Side-chain replacements in a minibinder against a PPM-type phosphatase

A binder for this site faced several kinds of chemistry at once. The target, a PPM-type phosphatase domain-containing protein from Bacteroidota, presented a strand with backbone groups available for hydrogen bonding, a helix with exposed nonpolar side chains, and a rim of loops and acidic residues. Covering nonpolar surface is generally favorable, whereas taking water away from polar groups is costly unless they receive new partners. The problem was to balance the two with one small fold.

The target sequence was: MENMTDDKNFFILYKPKDIVSGDFYYALAHKPKHSTNELFYICTADCTGHGVPGALMSMLGISNLNESIIEKDVYEPHEILNHVRTGIIESLDSEDKNEENKDGMDCVLCAFDFKNNKLEFAAANNPLWIYRNGEMIEFKPDKMPVGKYHGELNSFTKQQVDLQKGDIVYSFTDGFADQFGGEKGKKFKYKPFQEILKKNAHQSMEEQKKILDTVFENWKGDLEQVDDVLVIGVKI

The starting minibinder, 83 residues long, was: GEDKFVPGANILNTEEEKEEFLKIMVDGIKEEIAKRYKSFLDNAYSPKNPKTEKQKLKLLEKLIRFLKMMKKIYNVLKEILSQ

This is the structural model for those sequences.
């Protein structure tokens, strides 16, 4: 079984803008009651708000993830996100017109079954990328947040991938791609971000983290960091 | 495997950073509670828009839900800092 505490199998690049952050990652090894296998949960999330409001939302997100997975034994990612959404909505003041349809988080919740080389995930507004054999495969999210939403509250979609040795699963928030920099002060953007990941996918997890950090800092230069940066890579 | 919990969002490398983080978060929680309590009082006991006892109870229930949310947040904060 792959050990998520071993840096050789994953990296986390986390560069918060301030001491408090609206971005968070969640990582948990857990064996559901009805499963013979331990699952490794990883969530990357971008919460609404900046500074203290964002950090409060992130703590609420973490609290609801713990309740769903650990206390209630909700084990499938799409059902976990449905449960977390309900918990967040119930905690918020639903009659405040100034906060309509904006409170919650965009995220990807992955459940890795390393024993069977299977990945199950659910995605709210953020995509998941998987590098395989020189190509980056994008899995599109449901176009709704985990939280208050002005439309009908549809169930999150169950997504499944049969993993192959050598696959790298990337999940991230938008801070890397949204950073202004370079000679013209432009956003980094997702296409160059994807190309950097593809170009360096053969490197160790530790080296990929270092390369991404260097690329980010060189791009940003003397400019202010725009948002929190969170990028996670998991090698199969 | 082990049943390990590895919560994220912790970037704190020094005791000084941990103290600053804790102060910011505790002050933030206090400020939000103070704002919501004031809003409750202003709405429940407004002389311009008097409320029935049933309406006051509804407003109190909303305040209680908010306080429960703040307790959940505080518990996560404690867990993160105990690592």
């Amino acid at each position: 079984m792959e050990n998520m505490t071993d840096d050789k199998n994953f990296f986390i690049l986390y560069k918060p803008k301030d001491i408090v952050s609206g971005d968070f990652y969640y990582a948990l090894a857990h064996k559901p009651k009805h499963s013979t296998n331990e699952l490794f949960y990883i969530c990357t999330a971008d919460c609404t708000g900046h500074g203290v409001p964002g950090a409060l939302m992130s703590m609420l997100g973490i609290s609801n993830l713990n309740e769903s997975i650990i206390e209630k034994d909700v084990y499938e990612p799409h059902e976990i996100l449905n449960h977390v959404r309900t918990g967040i909505i119930e905690s918020l003041d639903s009659e405040d017109k100034n906060e309509e349809n904006k409170d919650g988080m965009d995220c990807v919740l992955c459940a890795f079954d390393f024993k069977n080389n299977k990945l199950e995930f659910a995605a709210a507004n953020n995509p998941l990328w998987i590098y395989r054999n020189g190509e980056m495969i994008e899995f599109k999210p449901d176009k709704m947040p985990v939280g208050k939403y002005h439309g009908e509250l549809n169930s999150f979609t169950k997504q499944q991938v049969d993993l192959q040795k050598g696959d790298i699963v990337y999940s991230f928030t938008d801070g890397f791609a949204d950073q202004f920099g370079g000679e013209k002060g432009k956003k980094f953007k997702y296409k160059p971000f994807q190309e950097i990941l593809k170009k360096n996918a053969h490197q160790s997890m530790e080296e990929q983290k270092k390369i991404l950090d260097t690329v980010f800092e060189n791009w940003k230069g003397d400019l202010e960091q725009v948002d929190d940066v969170l990028v996670i890579g998991v090698k199969i | 495997g082990e049943d390990k919990f590895v919560p994220g969002a912790n970037i704190l490398n020094t005791e000084e950073e941990k103290e600053e983080f804790l102060k910011i978060m505790v002050d933030g929680i206090k400020e939000e509670i103070a704002k919501r309590y004031k809003s409750f009082l202003d709405n429940a006991y407004s002389p311009k828009n008097p409320k029935t006892e049933k309406q006051k109870l509804k407003l109190l229930e909303k305040l209680i839900r908010f306080l429960k949310m703040m307790k959940k947040i505080y518990n996560v904060l404690k867990e993160i800092l105990s690592q």

All structures and outcomes described here were computed, and none was measured in an experiment.

In the starting model, the binder's strand paired with the target's, with binder Val6 and Gly8 making backbone hydrogen bonds to target Ala27 and Tyr25, respectively. A loop led into the binder's first helix, which covered target Ile19 and Val20. Its second helix lay along the target helix bearing Leu56, Met59 and Leu60. Each variant was made from, and compared with, the best design so far, called the baseline. All replacements were in the binder.

The P7I variant outperformed the starting design in silico. Pro7, in the binder's strand, had only grazed target Tyr25, whereas Ile7 packed against target Ile62. Elsewhere, the salt bridge from binder Lys62 to target Glu95 was lost. Proline constrains the backbone and usually suits a strand poorly, while isoleucine favors an extended chain, so the gain plausibly reflected both better strand geometry and the new nonpolar contact. P7I was carried forward.

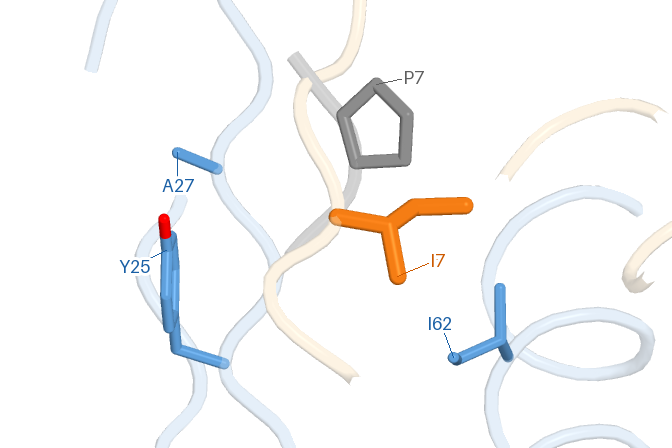
The P7I replacement, with the old side chain in gray, the new one in orange, and target Tyr25, Ala27 and Ile62 in blue. Here and below, any dashes link polar atoms that lie close in one sampled model; the description keeps to bonds found in a majority of the models.

Combining G8L with I73F produced a large predicted loss. In the baseline, binder Gly8 lay in light contact with target Tyr14, Asp23 and Tyr25, and binder Ile73, on the second helix, rested on target Leu56, Met59 and Leu60. The variant could not be placed reliably on the target, so there were no new contacts to interpret. Both replacements added bulk, which suggested crowding, but this pair alone could not show where. Neither was kept.

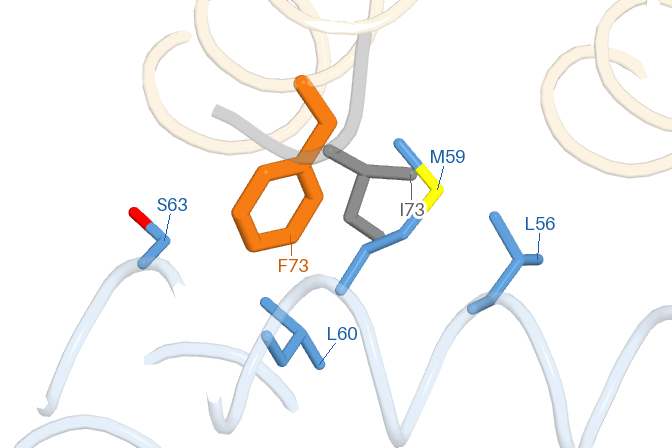
The I73F replacement beside target Leu56, Met59, Leu60 and Ser63.

With F5L and N10A together, predicted binding was improved. On the binder's strand, Phe5 had packed against target Tyr26 and Asn66, and Leu5 now met Tyr26 and Leu28 of the target. In the binder's loop, Ala10 kept the backbone hydrogen bond to target Tyr14 but gave up the packing and hydrogen bond that Asn10 had made with target Ile19. Binder Ile24 also lost contact with that residue. Meanwhile, binder Asp3 settled against target His30, and binder Lys4 formed a backbone hydrogen bond with target Ala29. The longer strand pairing may have outweighed the losses, although neither replacement could be credited separately. Both entered the baseline.

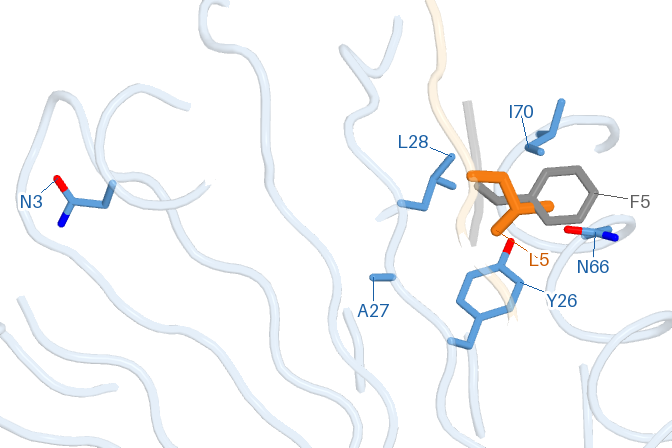
The F5L replacement among target residues including Tyr26, Leu28 and Asn66.

K72L lowered the predicted affinity. Lys72, on the binder's second helix, had formed a salt bridge with target Glu67, while Leu72 merely brushed target Ser63. Leucine could not complement the acidic side chain and apparently found too little nonpolar surface to compensate. The baseline retained its lysine.

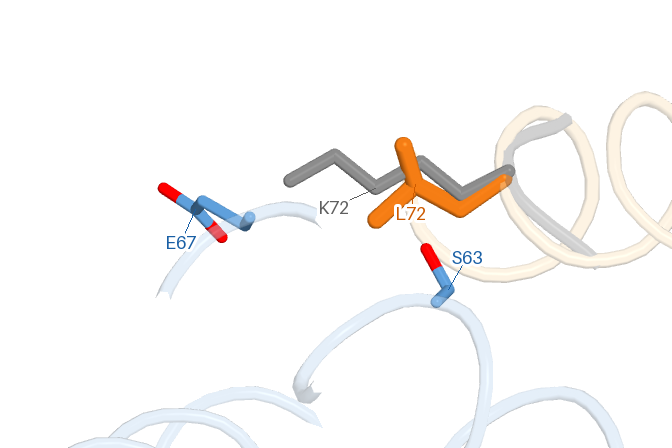
The K72L replacement with target Ser63 and Glu67.

On its own, I73F underperformed the baseline in silico by a wide margin and was set aside. Binder Ile73 contacted target Met59 and Leu60 in this baseline, and Phe73 reached target Leu56 as well, so the contacts alone did not explain the loss. A rigid aromatic ring may have fitted poorly between the helices, since touching more residues need not mean packing well. The result also suggested that I73F could have accounted for much of the earlier loss alongside G8L.

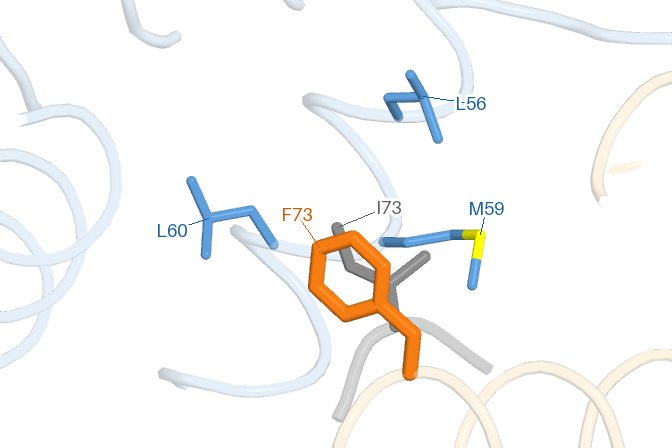
The I73F replacement against target Leu56, Met59 and Leu60.

M69A was predicted to boost binding. Met69, on the binder's second helix, had packed against target Leu60, Ser91 and Leu92, whereas Ala69 only skimmed target Leu60 and Ser91. New contacts appeared around it. Binder Arg36 and Arg65 hydrogen bonded to the backbone of target Asp93 and Glu90, respectively, and binder Phe66 packed against target Leu92. One reasonable inference was that methionine had acted as a spacer, and that removing its bulk let the neighboring side chains reach the target. This variant became the baseline.

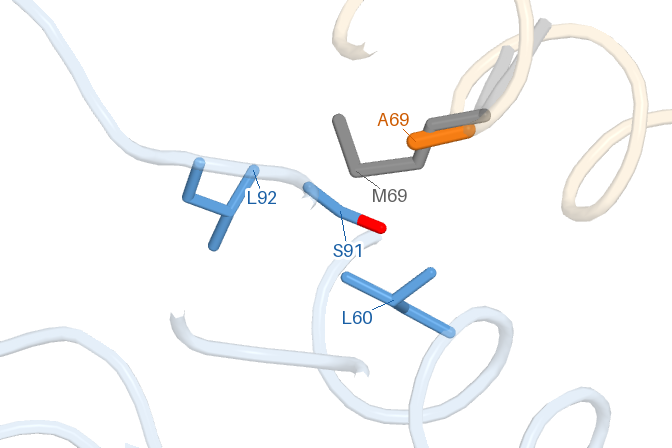
The M69A replacement near target Leu60, Ser91 and Leu92.

With A10M, predicted binding was reduced. Both alanine and methionine at this binder loop position made the backbone hydrogen bond to target Tyr14, so the longer side chain added no steady contact, and binder Ile24 lost its packing against target Val20. The extra bulk may have disturbed the seating of the first helix. Ala10 stayed in the binder.

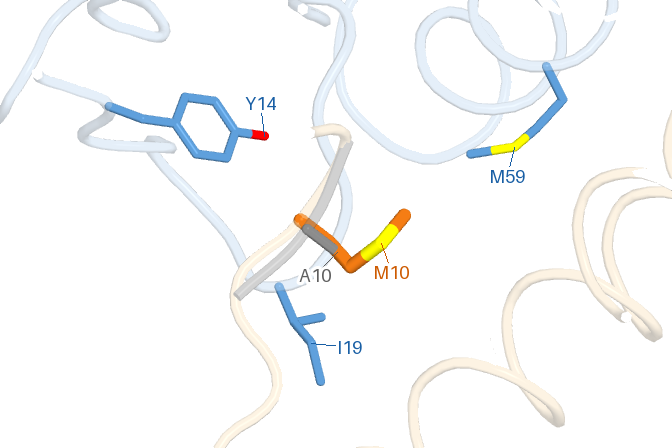
The A10M replacement with target Tyr14, Ile19 and Met59.

The variant carrying D3H and A69F had much lower predicted affinity. Binder Asp3, just ahead of the strand, had both packed against and hydrogen bonded to target His30, but His3 found no lasting partner. Binder Phe69 pressed against target Ser91, which alanine had hardly reached, and the hydrogen bonds from binder Arg36 and Arg65 to the target backbone disappeared. That pattern agreed with the idea that bulk at binder position 69 held the surfaces apart, although D3H might also have contributed. Both replacements were dropped.

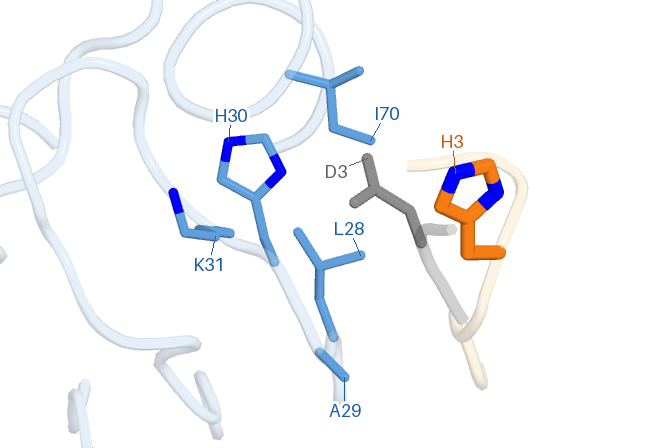
The D3H replacement near target Leu28, Ala29, His30 and Lys31.

I29D, in the binder's first helix, gave a predicted loss and was not retained. Isoleucine and aspartate alike made only glancing contact with target Leu56. Binder Glu17 gained contact with target Ile19 and binder Glu32 with target Leu56, while binder Ile73 lost its contact with the latter. A charge beside a nonpolar patch may have been poorly solvated, and aspartate is also a weak helix former. Either effect could matter even at a position with little direct contact.

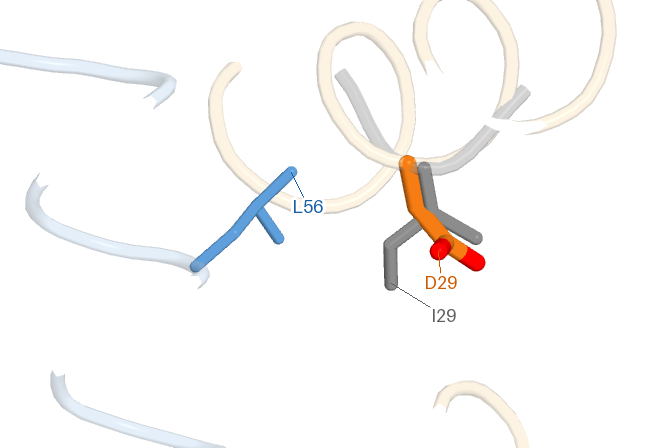
The I29D replacement beside target Leu56.

L5Q left predicted binding essentially unchanged. Where binder Leu5 had packed against target Tyr26 and Leu28, Gln5 kept the Leu28 contact and hydrogen bonded to target Tyr26 and Asn66. Interface hydrogen bonds replace bonds to water, which may explain why these brought no net benefit. The baseline kept leucine.

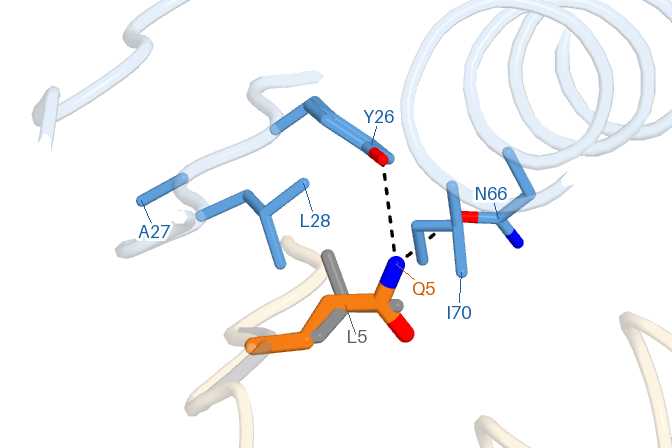
The L5Q replacement among target residues including Tyr26, Leu28 and Asn66.

At the same position, L5E also performed about as well as the baseline in silico. Binder Glu5 preserved leucine's packing against target Tyr26 and Leu28 and added a hydrogen bond to target Asn66. This part of the strand seemed to accept nonpolar, polar or acidic side chains, perhaps because each offered a carbon stem for packing. The replacement was not adopted.

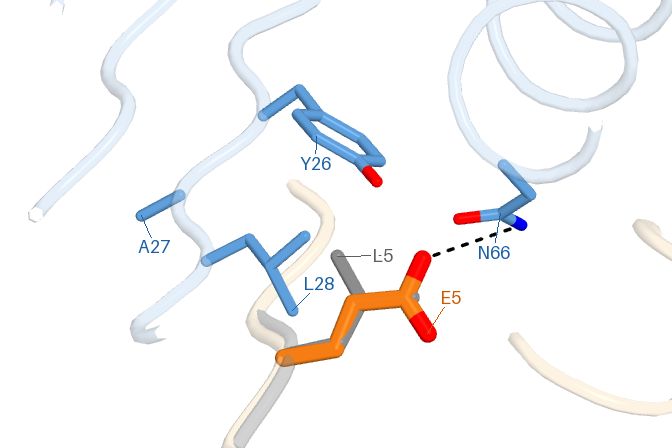
The L5E replacement with target Tyr26, Ala27, Leu28 and Asn66.

K4D brought neither a predicted gain nor a loss. Binder Asp4 made the same backbone hydrogen bond to target Ala29 as Lys4 had. Because the contact belonged to the main chain, even reversing the side chain's charge appeared to matter little. Lysine remained.

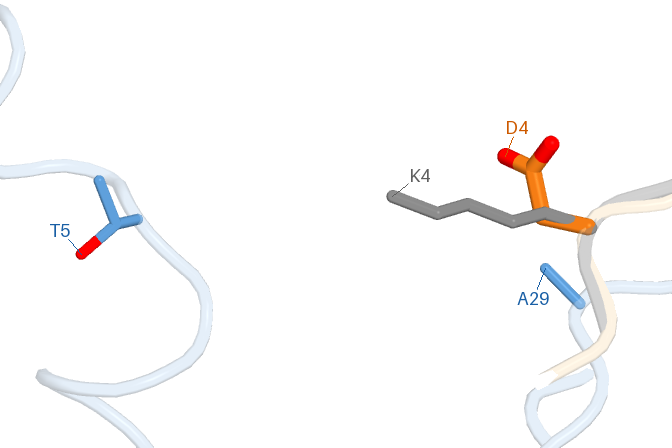
The K4D replacement near target Thr5 and Ala29.

With L77M and I80L, near the end of the second helix, predicted affinity stayed about level. Binder Leu77 and Ile80 had both rested on target Met59. Leu80 still did, but Met77 had no persistent contact. Farther away, binder Ile7 gained packing with target Tyr26, binder Ala9 formed a backbone hydrogen bond with target Ser21, binder Ile11 exchanged target Tyr14 for Asp18, and binder Leu12 left target Ile19. These changes may have offset one another, and the baseline stood.

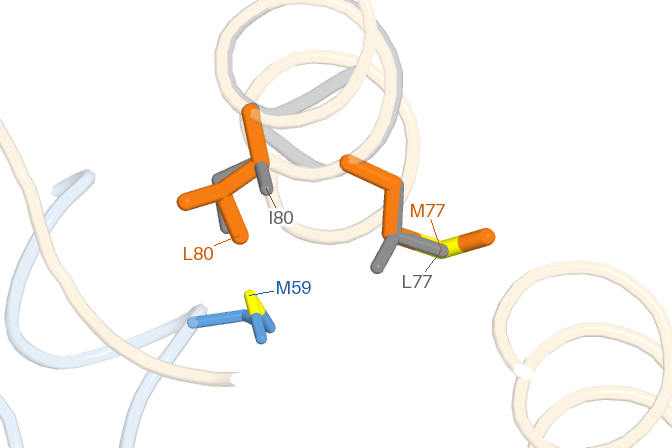
The L77M and I80L replacements around target Met59.

Together, L12K and R36M were predicted to diminish binding sharply. Leu12, in the binder's loop, had packed against target Ile19, and Arg36, on its first helix, had hydrogen bonded to the backbone of target Leu92 and Asp93. Neither new side chain held a steady contact. Binder Ile24 gained packing with target Ile19 as binder Glu20 lost it, and binder Lys62 no longer packed against target Asp93. Lysine is a poor match for a nonpolar patch, and methionine's side chain cannot donate hydrogen bonds, so either replacement could have been costly. Neither was carried forward.

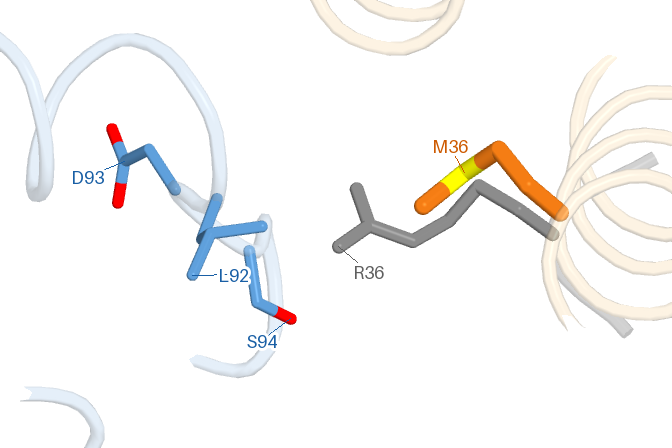
The R36M replacement beside target Leu92, Asp93 and Ser94.

K4I made no appreciable difference to predicted binding and was not kept. Binder Ile4 maintained the backbone hydrogen bond to target Ala29, just as lysine and aspartate had. Similar outcomes for such different side chains strengthened the inference that this position contributed mainly through its backbone.

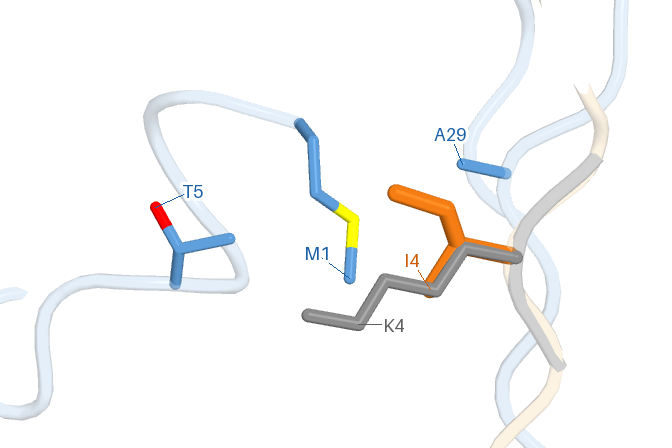
The K4I replacement with target Met1, Thr5 and Ala29.

The pairing of K62R and I73V roughly matched the baseline in silico. On the binder's second helix, Arg62 preserved the salt bridges that Lys62 made in this baseline with target Asp93 and Glu95, and extended its packing from the former to the latter. Binder Val73 held on to target Met59 and Leu60 but not Leu56. Binder Phe21 also gained packing with target Met59, as did binder Ala69 with target Ser91. Keeping the positive charge and the branched aliphatic shape apparently sufficed, at least in combination. The baseline did not change.

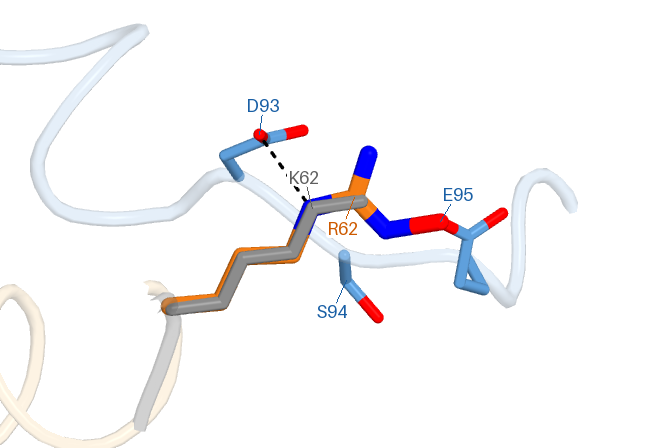
The K62R replacement near target Asp93, Ser94 and Glu95.

When K4I was combined with G8H, predicted affinity was lower. Both binder positions kept their backbone hydrogen bonds, while Ile4 added packing against target Met1 and His8 against target Tyr14 and Tyr25. Since K4I alone had been neutral, G8H was the likelier cause. The added contacts did not explain the loss, but glycine may have allowed a close approach that a large side chain strained. The pair was discarded.

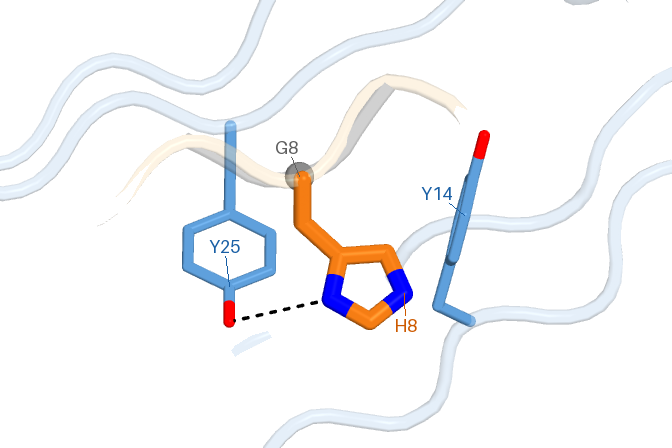
The G8H replacement with target Tyr14 and Tyr25.

For R65N with I80V, both on the second helix, predicted binding was about the same as the baseline's. Binder Asn65 lost arginine's hydrogen bond to the backbone of target Glu90 and only lightly touched target Glu90 and Ser91. Binder Val80 packed against target Met59, as isoleucine had. That hydrogen bond therefore seemed dispensable in this setting. Neither replacement was adopted.

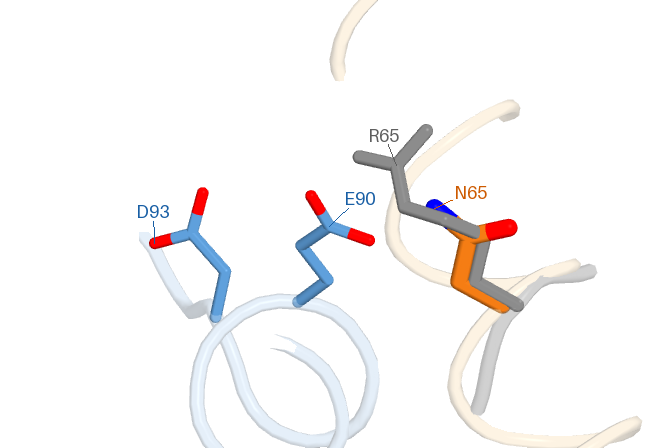
The R65N replacement near target Glu90 and Asp93.

The best design overall carried P7I, F5L, N10A and M69A. It far outperformed the starting design in silico, and its interface was predicted with confidence.

Its sequence was: GEDKLVIGAAILNTEEEKEEFLKIMVDGIKEEIAKRYKSFLDNAYSPKNPKTEKQKLKLLEKLIRFLKAMKKIYNVLKEILSQ

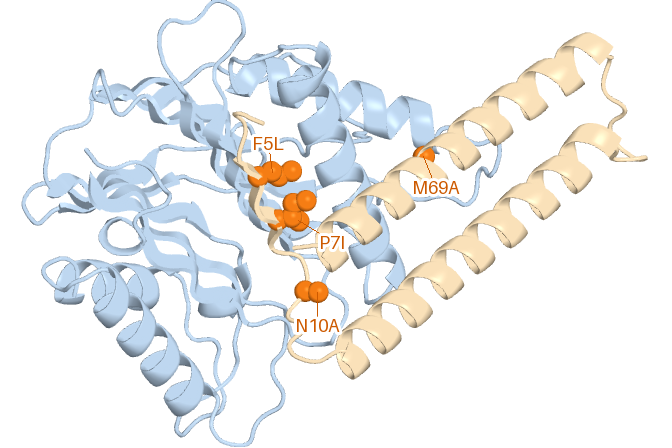
The whole final complex, with the target in pale blue, the binder in pale orange, and the side chains that differ from the start as orange spheres.

The predictions favored a binder whose strand paired with the target's through the backbone of binder positions 4, 6 and 8, facing target Ala29, Ala27 and Tyr25. Within the binder's strand, they preferred isoleucine over proline at position 7, against target Ile62, and appeared to prefer glycine at 8, while positions 4 and 5 accepted varied chemistry. In the following loop, alanine at 10 fared better than methionine.

The modelled nonpolar interface rested on binder Leu12, Phe21, Ile24 and Met25 around target Ile19 and Val20, and on binder Ile73, Val76, Leu77 and Ile80 around target Met59. Binder position 73 suited a branched aliphatic side chain, and 69 a small one. At the acidic rim, the favored design placed binder Lys72 opposite target Glu67 and a positive side chain at binder position 62 opposite target Asp93 and Glu95. Binder Arg36 bonded to the nearby target backbone, although its contribution was never separated from that of binder Leu12. The predictions argued against phenylalanine at binder position 73, aspartate at 29 and loss of the salt bridge at 72, and probably against bulk at 8, 10 and 69, even where a larger side chain touched more of the target.